Scientist: The target is a dipicolinate synthase subunit A N-terminal domain-containing protein from Eubacteriales, possibly just one domain, and the binder is a nanobody.

Target: MNNISVAVVGGDLRFVRLCKILCDKGFDTWVFGITHPDIPKGAHIATSLEDLKVCQYVVGPIPFTRDGKNLFTPLGNTSISIEMFIENVSHAYLCLSVIKEDMKKLFEKYNLHYIDLMEMDEVAILNAMDTKMHMALHHIP

Starting nanobody: QVQLQESGGGLVQAGGSLRLSCAASGSTFSDYFVTWYRQAPGKQREWVATMNSKGGILYASSVEGRFTLSRDNAKNTVYLQMNSLKPEDTAVYYCNLVGFIASYWGQGTQVTVSS

Folding the sequences together gives this model.
């Protein structure tokens, strides 16, 4: 088993484009909280957060939330609460951006591991420059 | 470059125990989540357990209370202790290291639980 499975959860048109980039780079791509005709046919459309348990990486929306209770899902049909998100993705390596301080405290309380690309220093970015995942993540910010 | 060596699979009667091992070379576990997945024939891959890089441990509800994830830093090895095994635990078990830059898979080890 050698494929990498990545979930894209919520977000706007930039995240539709991210799904295409991930599929083109050969990732097993799962999508939740986005409804859009440009989602690649090769991507899996998840029907619940539980479907994402197969994914080693989860990319959350930018901004992560606008109301402090739900993920930012402007292209989604239903709300995704932050608590439900945390309960279903704590197994995965999270890639998030634009995380406000009170949200960081919540993540620390639940011992949730995540990377905030907006807070990475130049050395960490350069060390990651040549990976498939690094290239995909930089298309978000 | 990280290489993983899995061991400990086998045939066991229901109610029995096995301990799976995942030994890493080329890096330590400190930069990686260590995750066990399993896959039975004809089924989707199922997440089993994760140890994050800070030592926090999470289990799937189907195995919680029966499986225990631990590590031995001196041997650079992670263990999955599987107790009270059931026929539905029959699968190939895969060790997976998940990091920011890359992830690595073991070859898998077969666990077969007879009734």
């Amino acid at each position: 088993m050698n494929n990498i499975s990545v979930a894209v959860v919520g977000g706007d048109l930039r995240f539709v484009r991210l799904c295409k980039i991930l599929c083109d780079k050969g990732f097993d791509t799962w999508v939740f909280g986005i409804t859009h005709p440009d989602i690649p046919k090769g991507a899996h459309i998840a029907t619940s957060l539980e479907d994402l348990k197969v994914c080693q990486y989860v990319v959350g929306p930018i901004p992560f939330t606008r109301d402090g209770k739900n993920l930012f899902t402007p292209l989604g049909n239903t709300s995704i609460s932050i608590e439900m998100f945390i309960e279903n993705v704590s197994h995965a390596y999270l890639c998030l951006s634009v995380i406000k301080e009170d949200m960081k405290k919540l993540f620390e309380k639940y011992n949730l591991h995540y990377i905030d690309l907006m807070e990475m220093d130049e050395v960490a970015i350069l060390n990651a420059m040549d990976t498939k995942m690094h290239m995909a993540l930089h298309h978000i910010p | 470059q990280v290489q993983l060596q899995e061991s400990g699979g086998g045939l066991v009667q229901a109610g029995g125990s096995l301990r799976l091992s995942c030994a890493a070379s080329g890096s330590t576990f400190s930069d990686y989540f260590v995750t066990w997945y399993r896959q039975a024939p004809g089924k989707q891959r199922e997440w089993v357990a994760t140890m994050n890089s800070k030592g926090g441990i999470l289990y799937a509800s189907s195995v919680e209370g029966r499986f225990t994830l631990s590590r031995d830093n001196a041997k650079n090895t992670v263990y999955l202790q599987m107790n009270s095994l059931k026929p539905e635990d029959t699968a190939v078990y895969y060790c997976n290291l998940v990091g920011f830059i890359a992830s690595y898979w073991g070859q898998g080890t077969q666990v077969t639980v007879s009734s």

How does it sit?

Colleague: It has no reliably predicted position on the target. All structures and binding outcomes here are computed, with no laboratory measurement behind them. Numbering runs sequentially along each chain rather than following an antibody scheme. Each trial mutates the incumbent, our best nanobody so far.

Scientist: What does p.Ile101Pro do in CDR3?

Colleague: Ile101 has no dependable contacts to lose. The mutation is predicted to boost binding greatly, and this becomes the incumbent. Pro101 rests against target Ala128, and proline's ring may stiffen the loop into a shape that fits.

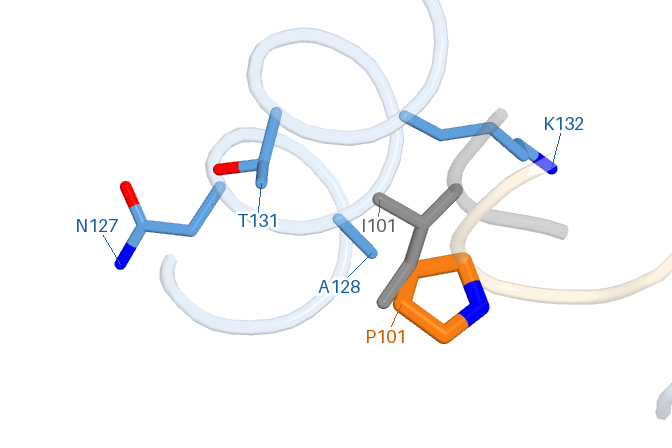
The p.Ile101Pro site near target Ala128 and Thr131, with old side chains gray, new ones orange and target residues blue. Dashes in these pictures mark polar contacts in a single prediction; the text counts only contacts that most of the models share.

Scientist: And p.Thr50Asp + p.Gly99Lys + p.Phe100Thr?

Colleague: In CDR2, Thr50 packs against target His91 and hydrogen-bonds to its backbone. In CDR3, Gly99's backbone bonds to target Tyr57, while Phe100 nestles among target Tyr93, Ile115, Met120 and Ala128. The trio is predicted to be very harmful, leaving no clear docking position. Losing the aromatic ring or burying a charge could each be responsible.

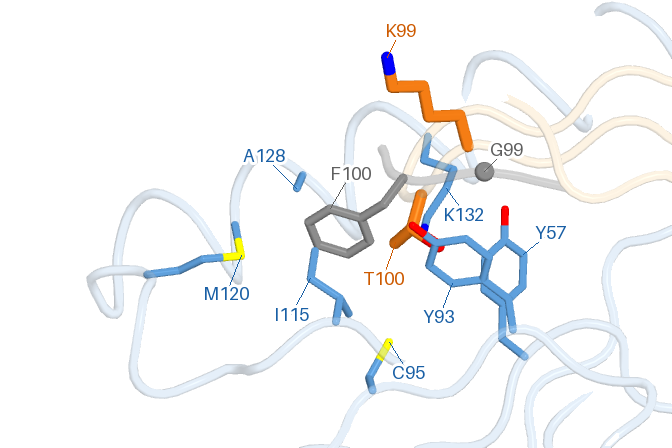
The p.Phe100Thr + p.Gly99Lys sites with target Tyr57, Tyr93 and Ile115.

Scientist: What about p.Ala102Gly?

Colleague: Ala102, in CDR3, only grazes target Tyr57. The mutation is predicted to be neutral, so the incumbent stays. Gly102 gains a backbone hydrogen bond to Tyr57, perhaps offset by a floppier loop.

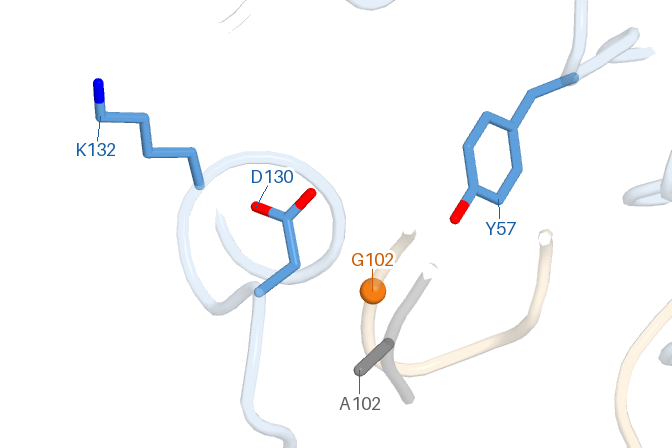
The p.Ala102Gly site with target Tyr57, Asp130 and Lys132.

Scientist: How does p.Gly99Asn fare?

Colleague: It replaces the glycine whose backbone bonds to target Tyr57. Alone, it is predicted to diminish binding sharply, and the pose becomes uncertain. There may be no room for a side chain, or the loop may need backbone angles that glycine adopts most easily.

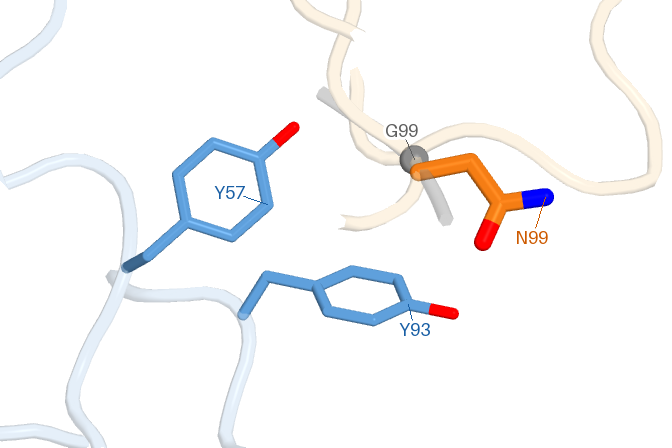
The p.Gly99Asn site with target Tyr57 and Tyr93.

Scientist: And p.Ala102Asp + p.Ser103Glu?

Colleague: Ala102 brushes target Tyr57, and Ser103 packs against it. The pair is computed to be highly unfavorable, with no settled pose. Two carboxylates may be costly to strip of water beside that ring.

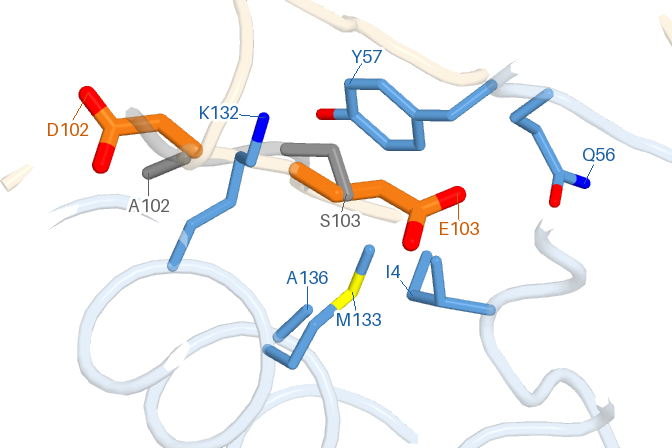
The p.Ala102Asp + p.Ser103Glu sites with target Ile4, Gln56 and Tyr57.

Scientist: What happens with p.Thr35Arg + p.Leu58Val + p.Phe100Tyr?

Colleague: Thr35 in CDR1 skims target His91, Leu58 in CDR2 leans on target Ser90 and His91, and Phe100 occupies its largely hydrophobic patch. This variant is predicted to bind far worse and cannot be placed reliably. Arginine may crowd the interface, or tyrosine's hydroxyl may lack a partner, but neither is isolated.

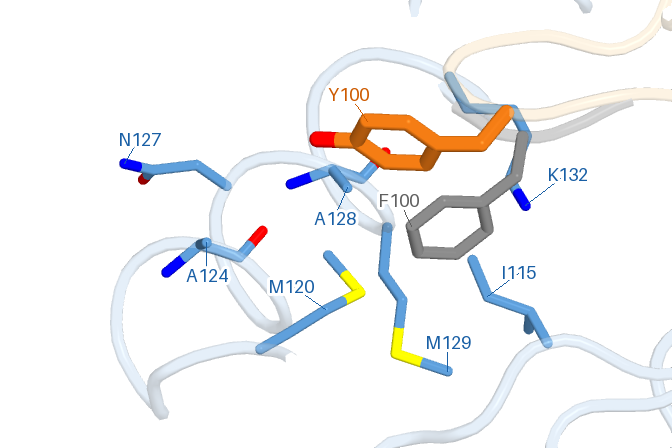
The p.Phe100Tyr site with target Ile115, Met120 and Ala128.

Scientist: What about p.Gly56Asn + p.Leu58Arg + p.Val98Thr?

Colleague: Gly56 in CDR2 lightly touches target Asn111, Leu58 rests on target Ser90 and His91, and Val98 in CDR3 meets target Gln56, Tyr57 and Tyr93. The set is predicted to be beneficial and is carried forward. Arg58 hydrogen-bonds to target Ser90 and the backbone of Glu87, Asn56 brushes target Tyr110 and Asn111, and Thr98 keeps valine's partners. Elsewhere, binder Tyr37 and Ala102 gain hydrogen bonds while Arg45 and Thr50 lose theirs. Polar groups plausibly suit this polar surface, though the credit is shared.

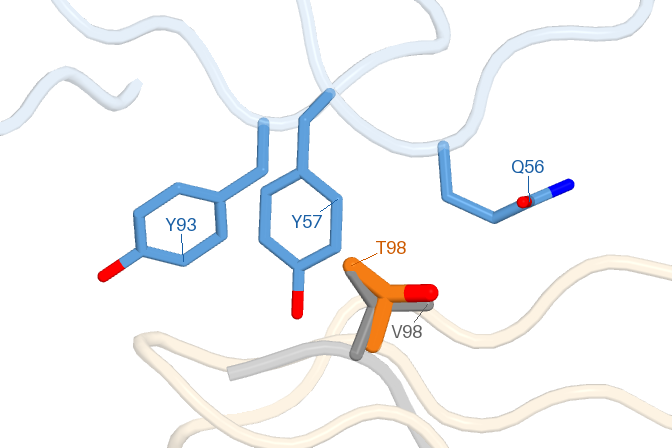
The p.Val98Thr site with target Gln56, Tyr57 and Tyr93.

Scientist: And p.Asn52Val + p.Asn56Leu + p.Asn96Leu?

Colleague: In CDR2, Asn52 bonds to the backbone of target Asn111, and Asn56 skims target Tyr110 and Asn111. Asn96 in CDR3 grazes target Gln56. The mutations are predicted to be strongly deleterious. The leucines pack against Asn111 and Gln56, but Val52 makes only glancing contact, and binder Lys54 loses its bond to the backbone of target Leu112. Greasy packing seems a poor exchange for those hydrogen bonds.

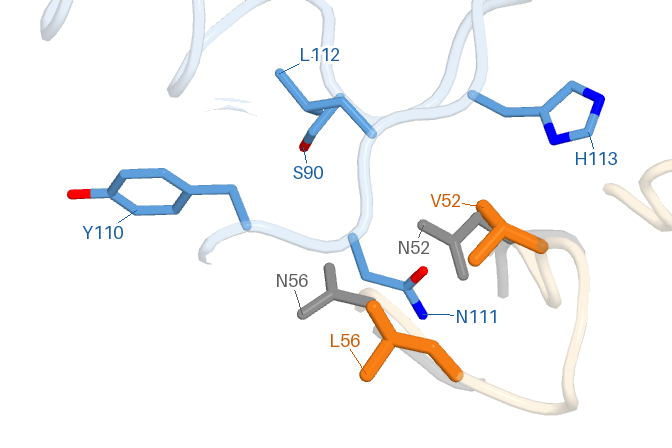
The p.Asn52Val + p.Asn56Leu sites with target Ser90, Tyr110 and Asn111.

Scientist: What does p.Gly99Asp + p.Phe100Leu + p.Tyr104Leu give?

Colleague: Gly99 holds target Tyr57, Phe100's patch now includes target Cys95, and Tyr104 in CDR3 has no lasting contact. Together they are predicted to diminish binding severely, and no dependable pose emerges. Replacing the glycine could suffice, so this says little about either leucine.

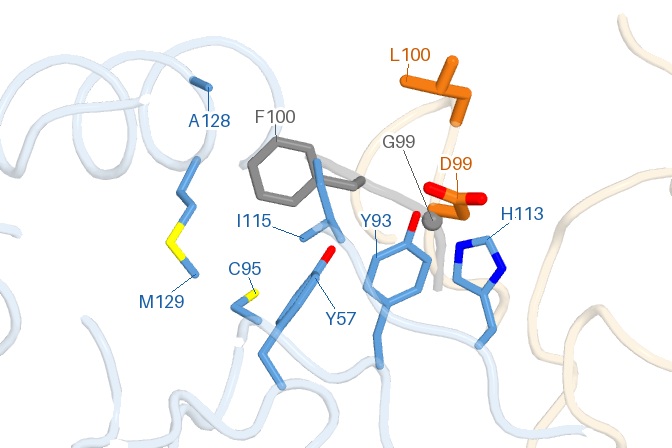
The p.Gly99Asp + p.Phe100Leu sites with target Tyr57, Tyr93 and Cys95.

Scientist: How about p.Phe33Asn + p.Ser53Asn?

Colleague: Phe33 in CDR1 lies against target His91, Ala92, Tyr93 and His113, and Ser53 in CDR2 hydrogen-bonds to His113. The pair is predicted to be helpful, giving a new incumbent. Both asparagines pack against and bond to His113, and Asn33 also bonds to the backbone of Ala92. Binder Asn56 gains a bond to the backbone of target Tyr110. Amides, which both donate and accept hydrogen bonds, seem well matched to histidine and exposed backbone.

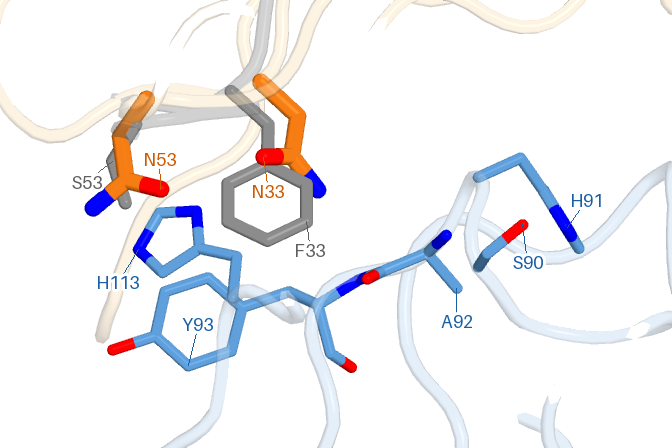
The p.Phe33Asn + p.Ser53Asn sites with target Ala92 and His113.

Scientist: And p.Lys54Pro + p.Gly99Ala?

Colleague: Lys54 in CDR2 forms a salt bridge with target Glu108, packs against Asn111 and bonds to the backbone of Leu112. Gly99 still holds target Tyr57. The result is computed to be very unfavorable, with no convincing placement. Proline cannot make that bridge and may distort CDR2, while even a methyl may be too much at position 99.

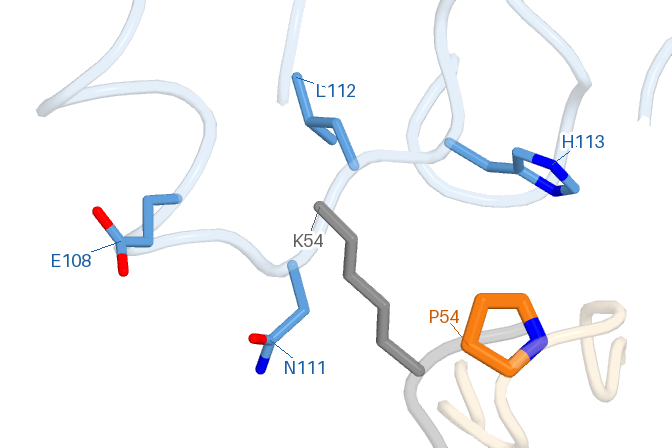
The p.Lys54Pro site with target Glu108, Asn111 and Leu112.

Scientist: What about p.Thr50Asp + p.Gly99Ala?

Colleague: Thr50 rests against target His91, and Gly99 has its backbone bond to target Tyr57. This nanobody is predicted to bind much worse, and it docks differently. Asp50 merely brushes target His91, Tyr93 and His113, while Ala99 grazes target Tyr57 and His134 without the bond. That fits a need for glycine, though aspartate may contribute.

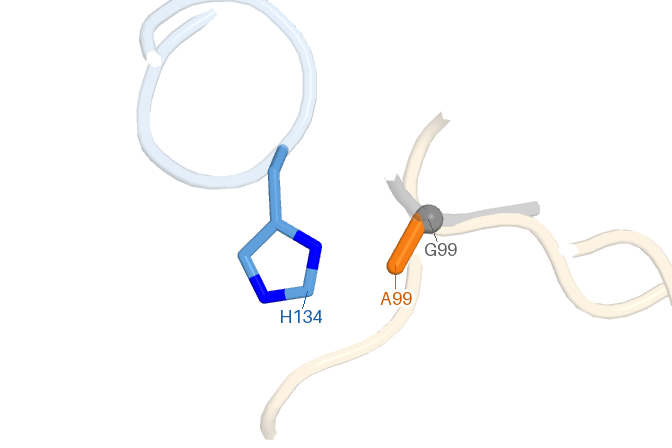
The p.Gly99Ala site with target His134.

Scientist: And p.Asn33Ile + p.Asn52Thr + p.Asn53Lys?

Colleague: All three asparagines pack against target His113. Asn33 and Asn53 also bond to it, and Asn33 and Asn52 bond to the target backbone at Ala92 and Asn111, respectively. The combination is predicted to be very harmful. The pose shifts and those bonds vanish, although Ile33 and Lys53 still pack against His113. Binder Lys54 and Asn56 lose bonds too, suggesting a network that packing alone cannot replace.

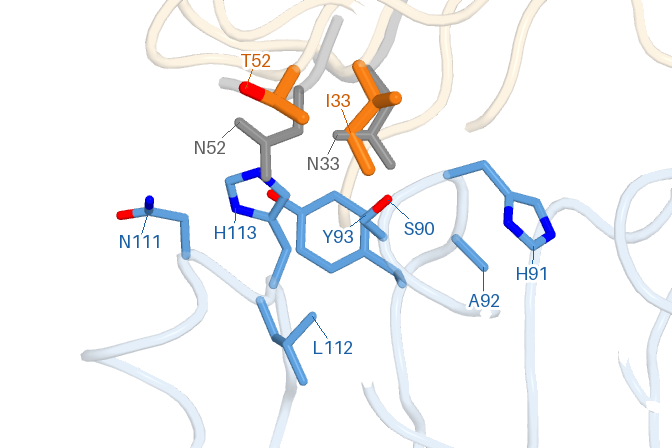
The p.Asn33Ile + p.Asn52Thr sites with target Ala92, Asn111 and His113.

Scientist: What comes of p.Asn52Thr + p.Asn96Arg + p.Ser103Phe?

Colleague: Asn52 engages target Asn111 and His113, Asn96 skims target Gln56, and Ser103 sits against target Ile4 and Tyr57. The set is predicted to be strongly deleterious, leaving the pose unresolved. Losing Asn52's bond or crowding Gln56 with arginine might explain it, and phenylalanine need not be at fault.

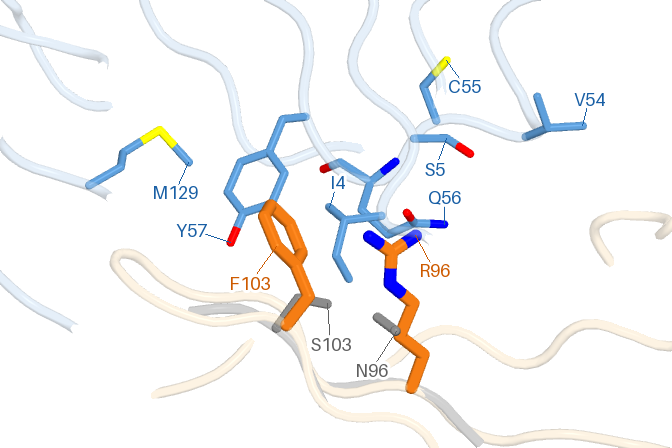
The p.Ser103Phe + p.Asn96Arg sites with target Ile4, Gln56 and Tyr57.

Scientist: And p.Ile57Thr + p.Tyr59Gln + p.Ser103Tyr?

Colleague: Ile57 and Tyr59 in CDR2 have no consistent partners, while Ser103 touches target Ile4 and Tyr57. These mutations are predicted to boost binding, and they are kept. Tyr103 packs against target Ile4 and Phe27, while Thr57 and Gln59 just reach target His91 and Lys53, respectively. Binder Thr50 gains a bond to target Gln56, and binder Lys54 loses its bond to Leu112. The ring's hydrophobic contact is a plausible benefit, but it is not isolated.

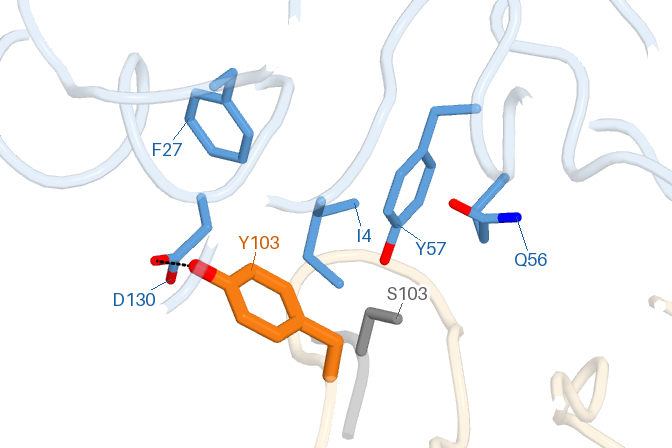
The p.Ser103Tyr site with target Ile4, Phe27 and Tyr57.

Scientist: Which design is best overall?

Colleague: That one. It is predicted to bind far better than the start, with a confidently modelled interface.

Final nanobody: QVQLQESGGGLVQAGGSLRLSCAASGSTFSDYNVTWYRQAPGKQREWVATMNNKGNTRQASSVEGRFTLSRDNAKNTVYLQMNSLKPEDTAVYYCNLTGFPAYYWGQGTQVTVSS

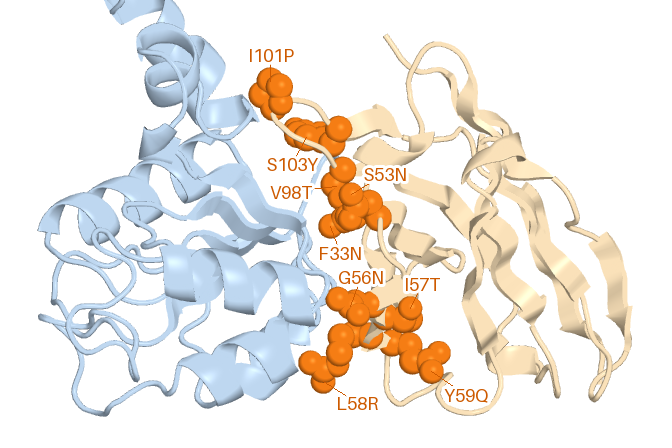
The final complex, with the target pale blue, the binder pale orange and side chains that differ from the start as orange spheres.

Scientist: So what does this target want from a binder?

Colleague: The predictions favor a CDR3 with Pro101 and Gly99, whose backbone bonds to target Tyr57. Only those two preferences rest on single mutations. Binder Phe100 covers target Tyr93, Cys95, Ile115, Leu117, Met120, Ala128 and Met129, and Tyr103 adds aromatic packing against target Ile4 and Phe27.

Elsewhere they favor hydrogen bonding. Binder asparagines 33, 52, 53 and 56 engage target His113 and the backbone of Ser90, His91, Tyr110 and Asn111. Binder Tyr37 and Thr50 bond to target Gln56, and Arg58 forms a salt bridge with target Glu50, despite the like charge of target Lys53 nearby.

The predictions argue against any side chain at position 99. Less firmly, since those mutations come in groups, they disfavor replacing Phe100, placing acids at 50, 102 or 103, and trading the asparagine network for hydrophobic packing.